User: The target is a putative pre-16S rRNA nuclease from the Bacteroidota/Chlorobiota group: MEEKRVLGIDFGTRRIGLALSDPLRILATAHSILENNADMWQKLVGIIRRENVDLAVVGMPLTLKGERGSKAEEVQRFVEVLKQRVSIEVVYWDERFTTMIAERYRLASGIGRKARRTSKHELDAVAAAILLQGFLDRTKNSLSC

The starting design is an 83-residue minibinder: LRALLRHLRRLMEIARRGAEHTRNPLMRMNGGRLYPAPGAHDGEDDEDDAMLNRLIRMVIMFYIRQYNHLRRMYRRAAYLAAQ

Co-folded model of the target and the binder:
Amino acid sequence: MEEKRVLGIDFGTRRIGLALSDPLRILATAHSILENNADMWQKLVGIIRRENVDLAVVGMPLTLKGERGSKAEEVQRFVEVLKQRVSIEVVYWDERFTTMIAERYRLASGIGRKARRTSKHELDAVAAAILLQGFLDRTKNSLSC
Amino acid sequence: LRALLRHLRRLMEIARRGAEHTRNPLMRMNGGRLYPAPGAHDGEDDEDDAMLNRLIRMVIMFYIRQYNHLRRMYRRAAYLAAQ
């Protein structure tokens, strides 16, 4: 069995949430948040190589009715550059559920008591983990009958 | 199959720690399963805090589901290893 991992990517214009699978592709784990700046590509490629990733699952932001928005075009451009920088397979994953979580989180971001809560960055990385876990659960191996 | 059992136990610990690091007093371990703690919603809540707490609970439930799924996989693999 190849021990290559799957990377989950929750693309955002300011931050990019990352999650990794274990080598047997059973569990998605929140990994990190990257700032979407000039250094992002070097860091992302480094993670892909260091963690032995051969597949990226990228969330496709759809409306709740399944329609594409302008953010979907940004995601597509991100994937085009990703494929130019690394030779890995990339698949889009329907993130309507994770999009709902992210939108509710962004709406809550104006809360004045945020300094005492677990960081918003952890929630962004978990969105990527939820996305990736959905993909893994749909494609998990034959241990389940 | 023993290597799989060790791997699943490691994954279970990862999921358990995810739930612990995300929550304040919302989680308890019981009988090898994770449960939301009784009365964990008490606090000095505003409407804004209530929305954030709901999102945090959804994340915690995600980790709980991961852990319980892994526990089922572990028990099945352990049963097969004992055959």

Where do they meet?

Advisor: The binder's first helix lies against a target loop that includes Asp22, Leu24, Ile26 and Leu27. Its second helix touches that loop too and runs across target helices, passing Arg104, Val126, Ala129, Ile130 and Gln133. Every structure and binding effect described here is computed, not measured. Each candidate is built on and compared with the reference, the best design so far.

User: What does M73S do?

Advisor: Binder Met73, on the second helix, rests against target Ile26. The candidate is predicted to bind more weakly. It has no reliable pose, but serine is probably too short and polar to cover that isoleucine.

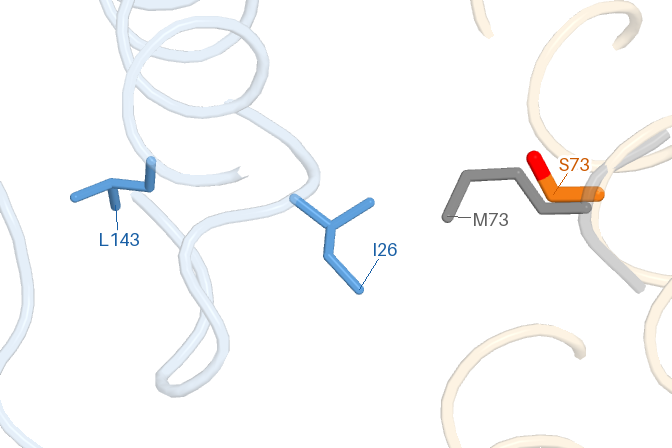
M73S near target Ile26 and Leu143, with the old side chain gray, the new one orange and target residues blue. Throughout, dashed lines are the polar contacts of just the one model drawn; the description keeps to bonds found in a majority of the models.

User: And F62S?

Advisor: Binder Phe62, also on the second helix, sits against target Ala129, Ile130 and Gln133. The predicted effect is negative. The binder's placement is uncertain, though losing the ring plausibly leaves this largely nonpolar patch uncovered.

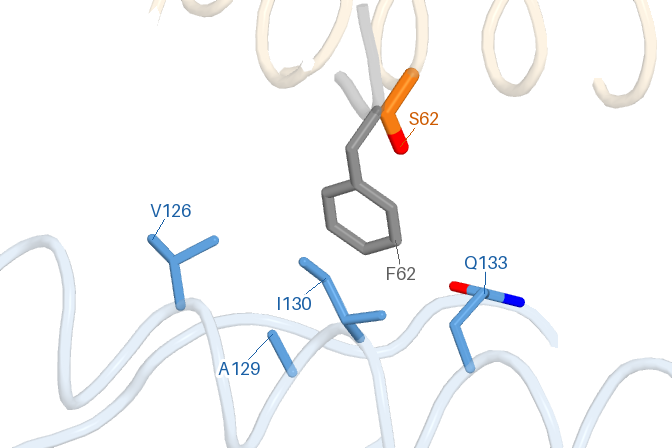
F62S laid onto the reference pose, with target Val126, Ala129, Ile130 and Gln133.

User: What about Y63F, next door?

Advisor: Binder Tyr63 only grazes target Ala30 and Val126. The swap is disfavored by the calculation. No dependable pose emerges, and such faint contacts do not explain why removing a hydroxyl matters.

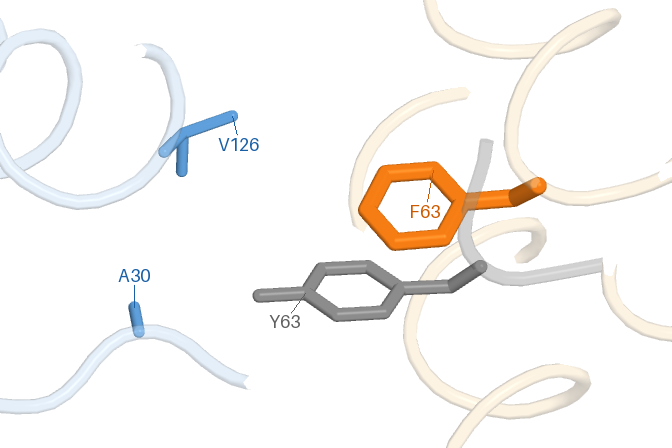
Y63F beside target Ala30 and Val126.

User: Suppose H7L, I14L and F62W come together?

Advisor: On the binder's first helix, His7 hydrogen-bonds to target Asp22 and leans on Leu24, while binder Ile14 touches target Leu27. Binder Phe62 covers the patch around target Ile130. This candidate is predicted to bind more weakly. Its pose is unresolved. Leucine cannot make histidine's hydrogen bond, but no single swap can be blamed.

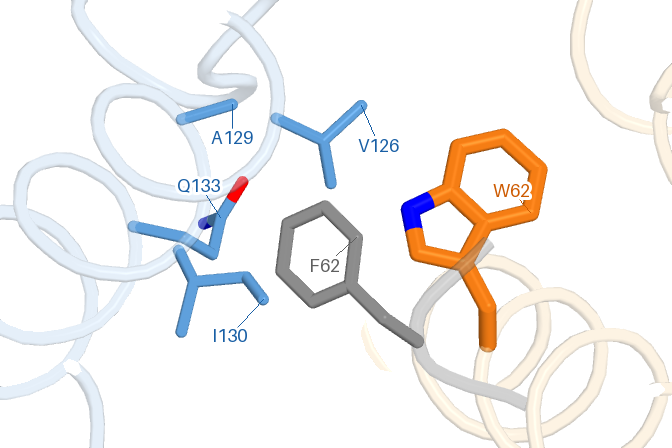
F62W laid onto the reference pose, with target Val126, Ala129, Ile130 and Gln133.

User: How about E44P, M51R and Q66H?

Advisor: Along the binder's second helix, Glu44 has no lasting partner, Met51 brushes target Arg104 and Ala108, and Gln66 touches target Leu27 while hydrogen-bonding to Gln133 and the Ala28 backbone. The predicted effect is negative, with no trustworthy pose. Proline might disturb the helix, arginine might repel target Arg104, or histidine might fit poorly.

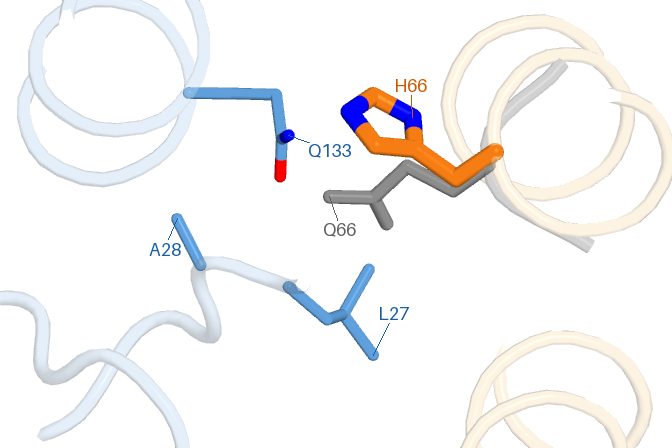
Q66H among target Leu27, Ala28 and Gln133.

User: What happens with P25M?

Advisor: Binder Pro25, in the first helix, has no stable contact with the target. The candidate is predicted to bind far more tightly and becomes the reference. Met25 lies against target Ser119 and Glu122. The binder shifts, bringing its Ile56 onto target Leu123 and losing a hydrogen bond from its His69 to target Lys140. Methionine's reach probably helps, and removing proline may also relax the backbone.

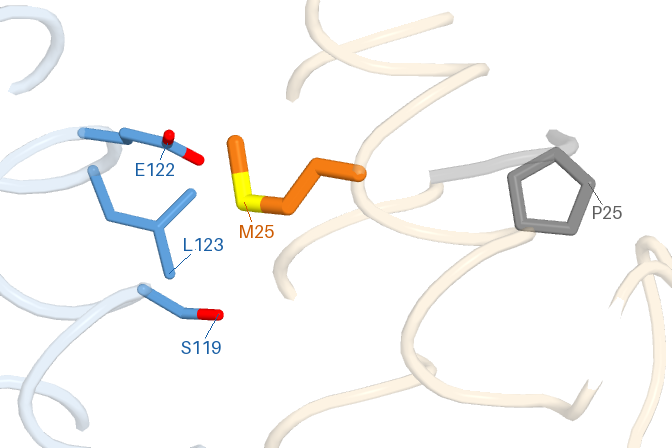
P25M with the old binder laid onto the new pose, near target Ser119, Glu122 and Leu123.

User: With Met25 in place, what does H7K do?

Advisor: Binder His7 still bonds to target Asp22 and touches Leu24. The swap is strongly disfavored by the calculation, and the pose is uncertain. A positive charge near the aspartate apparently cannot substitute for the ring's shape and bonding geometry.

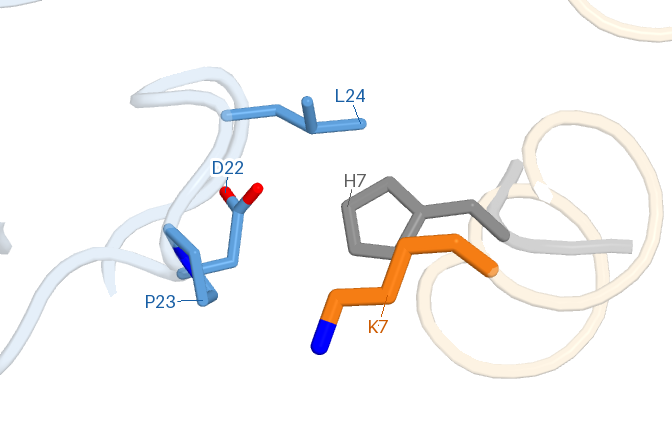
H7K beside target Asp22, Pro23 and Leu24.

User: And F62L?

Advisor: The binder's ring meets target Ala129, Ile130 and Gln133. With leucine, the design is predicted to bind far more weakly. Leu62 finds no lasting contact, the pose moves, and binder Gln66 loses its hydrogen bonds. Binder Met25 trades target Glu122 for Thr118, binder His21 meets Glu122, and binder Asp49 forms a salt bridge with target Lys114. These gains seem unable to make up for the vacated patch.

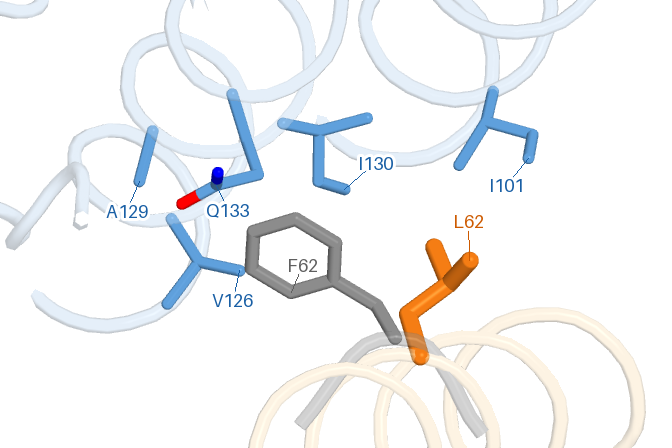
F62L with target Ile101, Val126, Ala129, Ile130 and Gln133.

User: How does H7I fare?

Advisor: It replaces the binder histidine that meets target Asp22 and Leu24. The predicted effect is strongly negative. No reliable placement results, but isoleucine offers the aspartate no side-chain hydrogen bond, a likely cost.

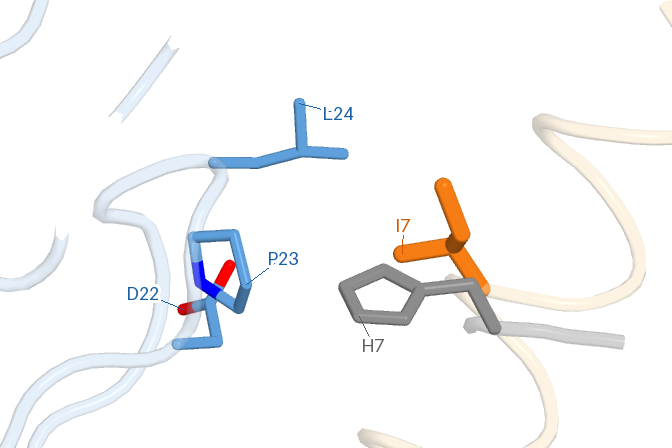
H7I near target Asp22, Pro23 and Leu24.

User: What about L52A?

Advisor: In the reference, Leu52 on the binder's second helix only skims target Leu107 and Leu123. The swap is favored by the calculation and joins Met25 in the new reference. Ala52 has no persistent target contact, and the pose shifts. Contacts do not explain the gain; perhaps a small, helix-friendly residue lets the binder settle better.

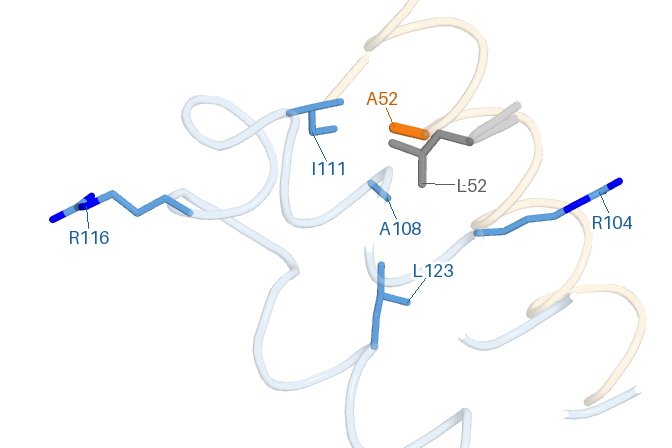
L52A with target Arg104, Ala108, Ile111, Arg116 and Leu123.

User: And L55Q?

Advisor: Binder Leu55, a turn farther along, lies against target Arg104 and Tyr105. Predicted binding is about the same, so the reference stays. Gln55 touches target Ala108 and Ile111 instead; binder Met29 gains target Lys114 and Ala115, while binder Asp48 leaves Ile111. The gains and losses may simply cancel.

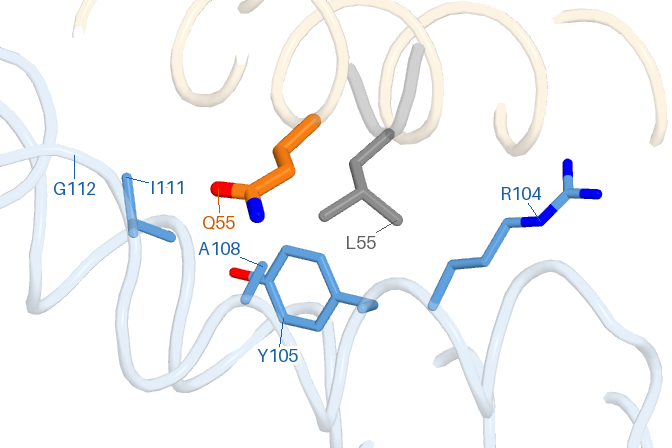
L55Q among target Arg104, Tyr105, Ala108 and Ile111.

User: What do L11D, L55I and I56M do together?

Advisor: Leu11, on the binder's first helix, nestles against target Asp22, Ile26 and Leu27. Binder Leu55 meets target Arg104 and Tyr105, and binder Ile56 meets target Leu123. The candidate is predicted to bind much more weakly and has no dependable pose. Placing a negative charge beside an aspartate and nonpolar side chains is a plausible cause, though that swap is not isolated.

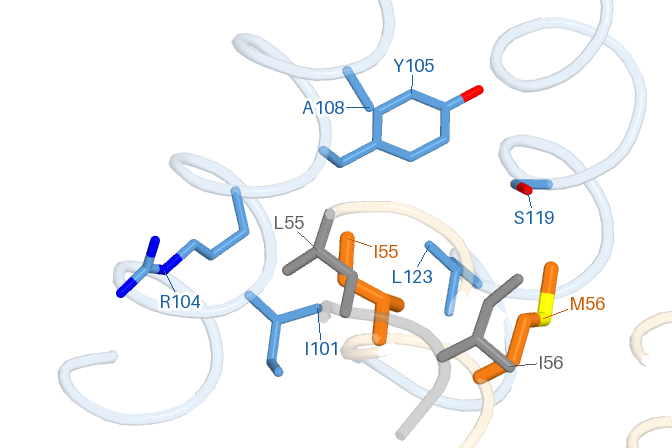
L55I and I56M near target Arg104, Tyr105, Ser119 and Leu123.

User: What does D45A do?

Advisor: Binder Asp45, in the second helix, has no regular partner on the target. The predicted effect is roughly neutral, and the swap is not kept. Alanine finds no partner either, which probably explains the indifference.

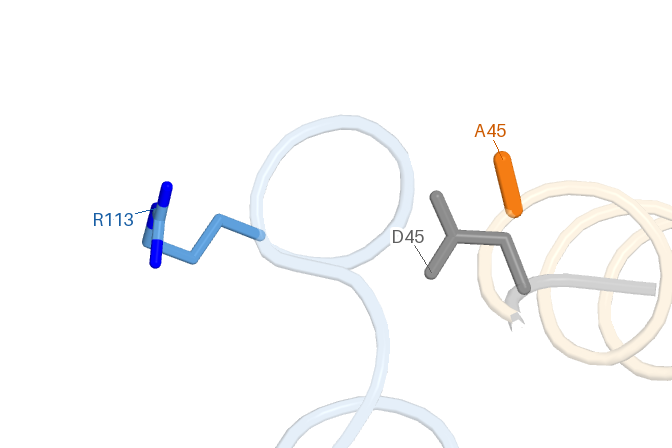
D45A with target Arg113.

User: How about L11D, M25F and L55A?

Advisor: Binder Leu11 sits on the target's Asp22 loop, Met25 now touches target Ser119 and Leu123, and Leu55 meets target Arg104 and Tyr105. The combination is heavily disfavored by the calculation, leaving the pose unclear. Suspicion again falls on Asp11, but a bulkier residue at 25 or a smaller one at 55 could contribute.

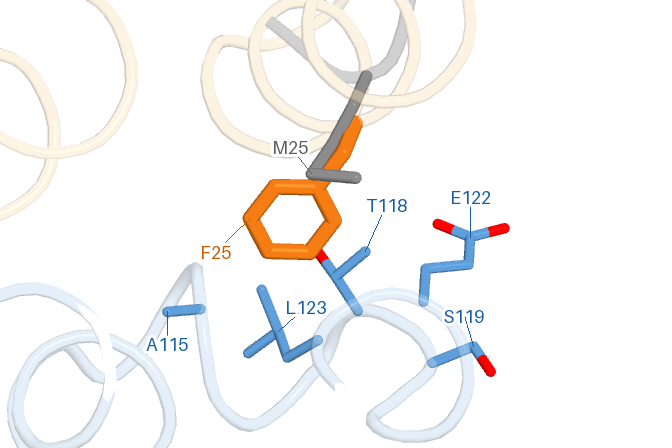
M25F near target Thr118, Ser119, Glu122 and Leu123.

User: And F62T?

Advisor: Binder Phe62 spans target Ala129, Ile130 and Gln133. The predicted effect is large and negative. Without a reliable pose the reason is an inference: threonine seems too small to cover that surface.

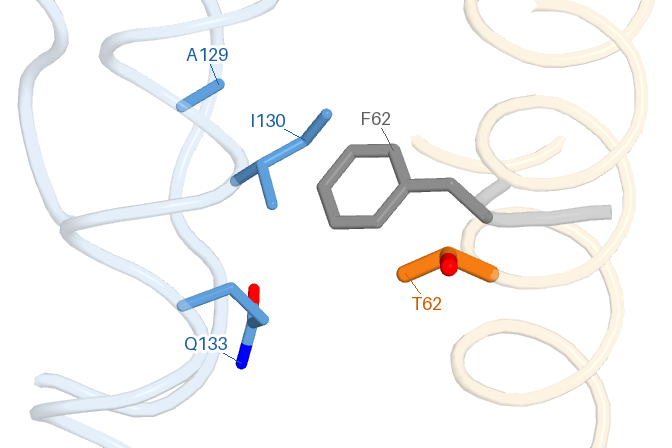
F62T facing target Ala129, Ile130 and Gln133.

User: What happens with H7T?

Advisor: Binder His7 supplies the bond to target Asp22 and the contact with Leu24. This candidate is predicted to bind far more weakly, and its placement is unresolved. Threonine can hydrogen-bond, but may lack the reach to do so here.

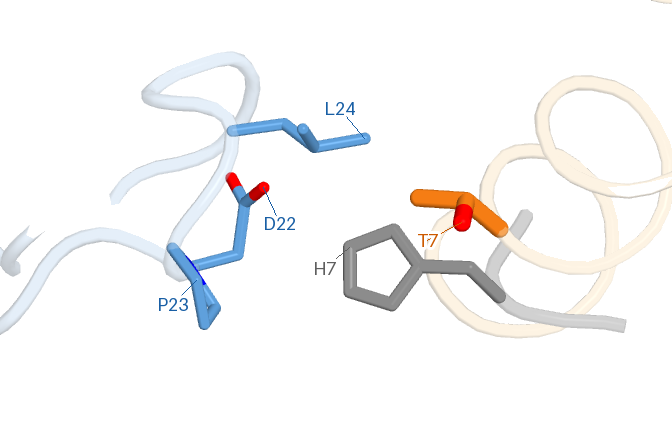
H7T beside target Asp22, Pro23 and Leu24.

User: How does F62I compare?

Advisor: It replaces the same binder ring over target Ala129, Ile130 and Gln133. The calculation strongly disfavors it and yields no convincing pose. Taken with the leucine result, this suggests that nonpolar character is insufficient without a broad aromatic face.

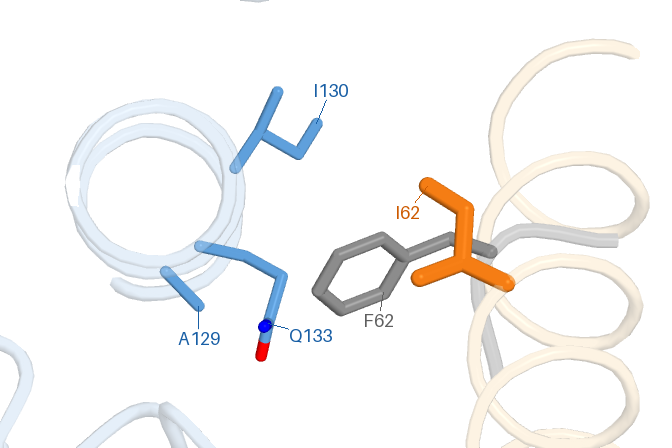
F62I facing target Ala129, Ile130 and Gln133.

User: What about T22F, F62W and H69R?

Advisor: Thr22, on the binder's first helix, makes no sustained target contact. Binder Phe62 covers the patch around target Ile130, and His69, on the second helix, just brushes target Lys140. The candidate is predicted to bind more tightly and becomes the reference.

Phe22 reaches target Glu122 and Val126, Trp62 keeps target Ala129, Ile130 and Gln133 covered, and Arg69 hydrogen-bonds to the backbone of target Ile26. Binder Gln66 loses its hydrogen bonds. Added aromatic surface and the new bond may outweigh that loss, but the credit belongs to the set. F62W also appears in an earlier, disfavored combination, so its own effect is unknown.

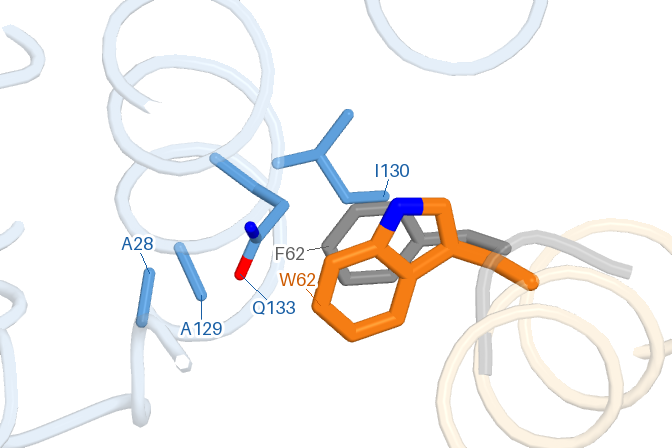
F62W with target Ala28, Ala129, Ile130 and Gln133.

User: And H7Y, I14F and F22H?

Advisor: Binder His7 meets target Asp22 and Leu24, Ile14 rests on target Leu27, and Phe22 lies against target Glu122 and Val126. The predicted effect is strongly negative. Tyr7 preserves histidine's contacts, including the hydrogen bond, but Phe14 only grazes target Leu27, and His22 scarcely reaches target Leu123 and Val126. Binder Met73 gains target Leu143. Looser packing at 14 and 22 is a plausible cause, although tyrosine cannot be cleared.

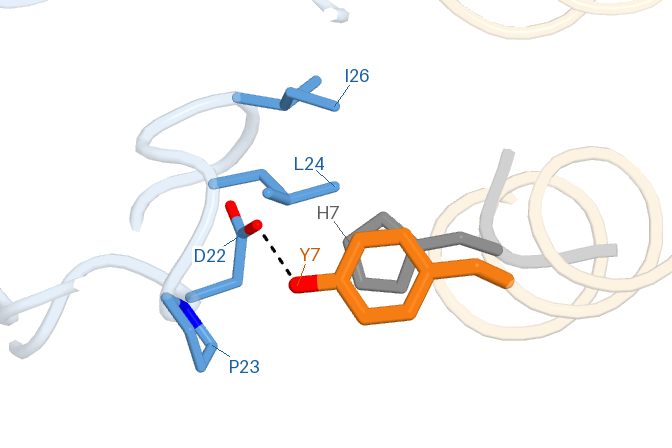
H7Y near target Asp22, Pro23, Leu24 and Ile26.

User: Which design comes out best overall?

Advisor: The one carrying T22F, P25M, L52A, F62W and H69R, predicted to bind far more tightly than the start: LRALLRHLRRLMEIARRGAEHFRNMLMRMNGGRLYPAPGAHDGEDDEDDAMANRLIRMVIMWYIRQYNRLRRMYRRAAYLAAQ

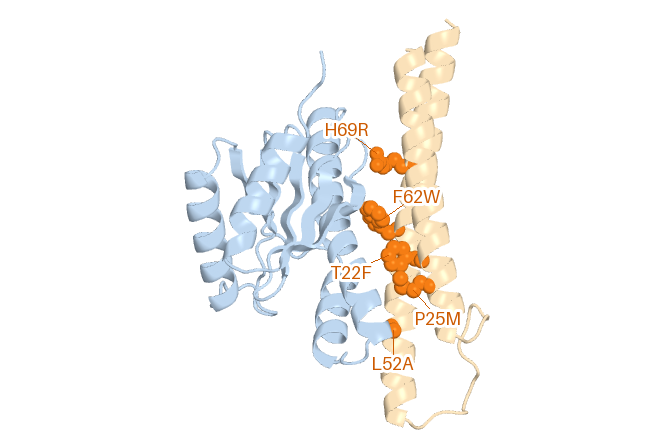
The final complex, with the target pale blue, the binder pale orange and side chains that differ from the start as orange spheres.

User: What does this target want from a binder?

Advisor: At the target's Asp22 loop, the predictions favor a hydrogen-bonding ring with nonpolar neighbors. Binder His7 is preferred over lysine, isoleucine and threonine, while binder Leu11, Ile14, Leu70 and Met73 cover target Ile26 and Leu27. Binder Arg69 adds a bond to the loop's backbone.

On the target's helices, they favor an aromatic side chain at binder position 62, over target Ala129, Ile130 and Gln133, and methionine rather than proline at 25, reaching target Ser119 and Glu122. Alanine is preferred to leucine at 52. Binder Phe22, Trp62 and Arg69 are supported only as a group, while alanine at 45 and glutamine at 55 are tolerated.

The predictions argue against small or aliphatic residues at binder position 62, serine at 73 and phenylalanine at 63. On evidence from combined swaps alone, they also discourage aspartate at 11, where it would face the target's own Asp22.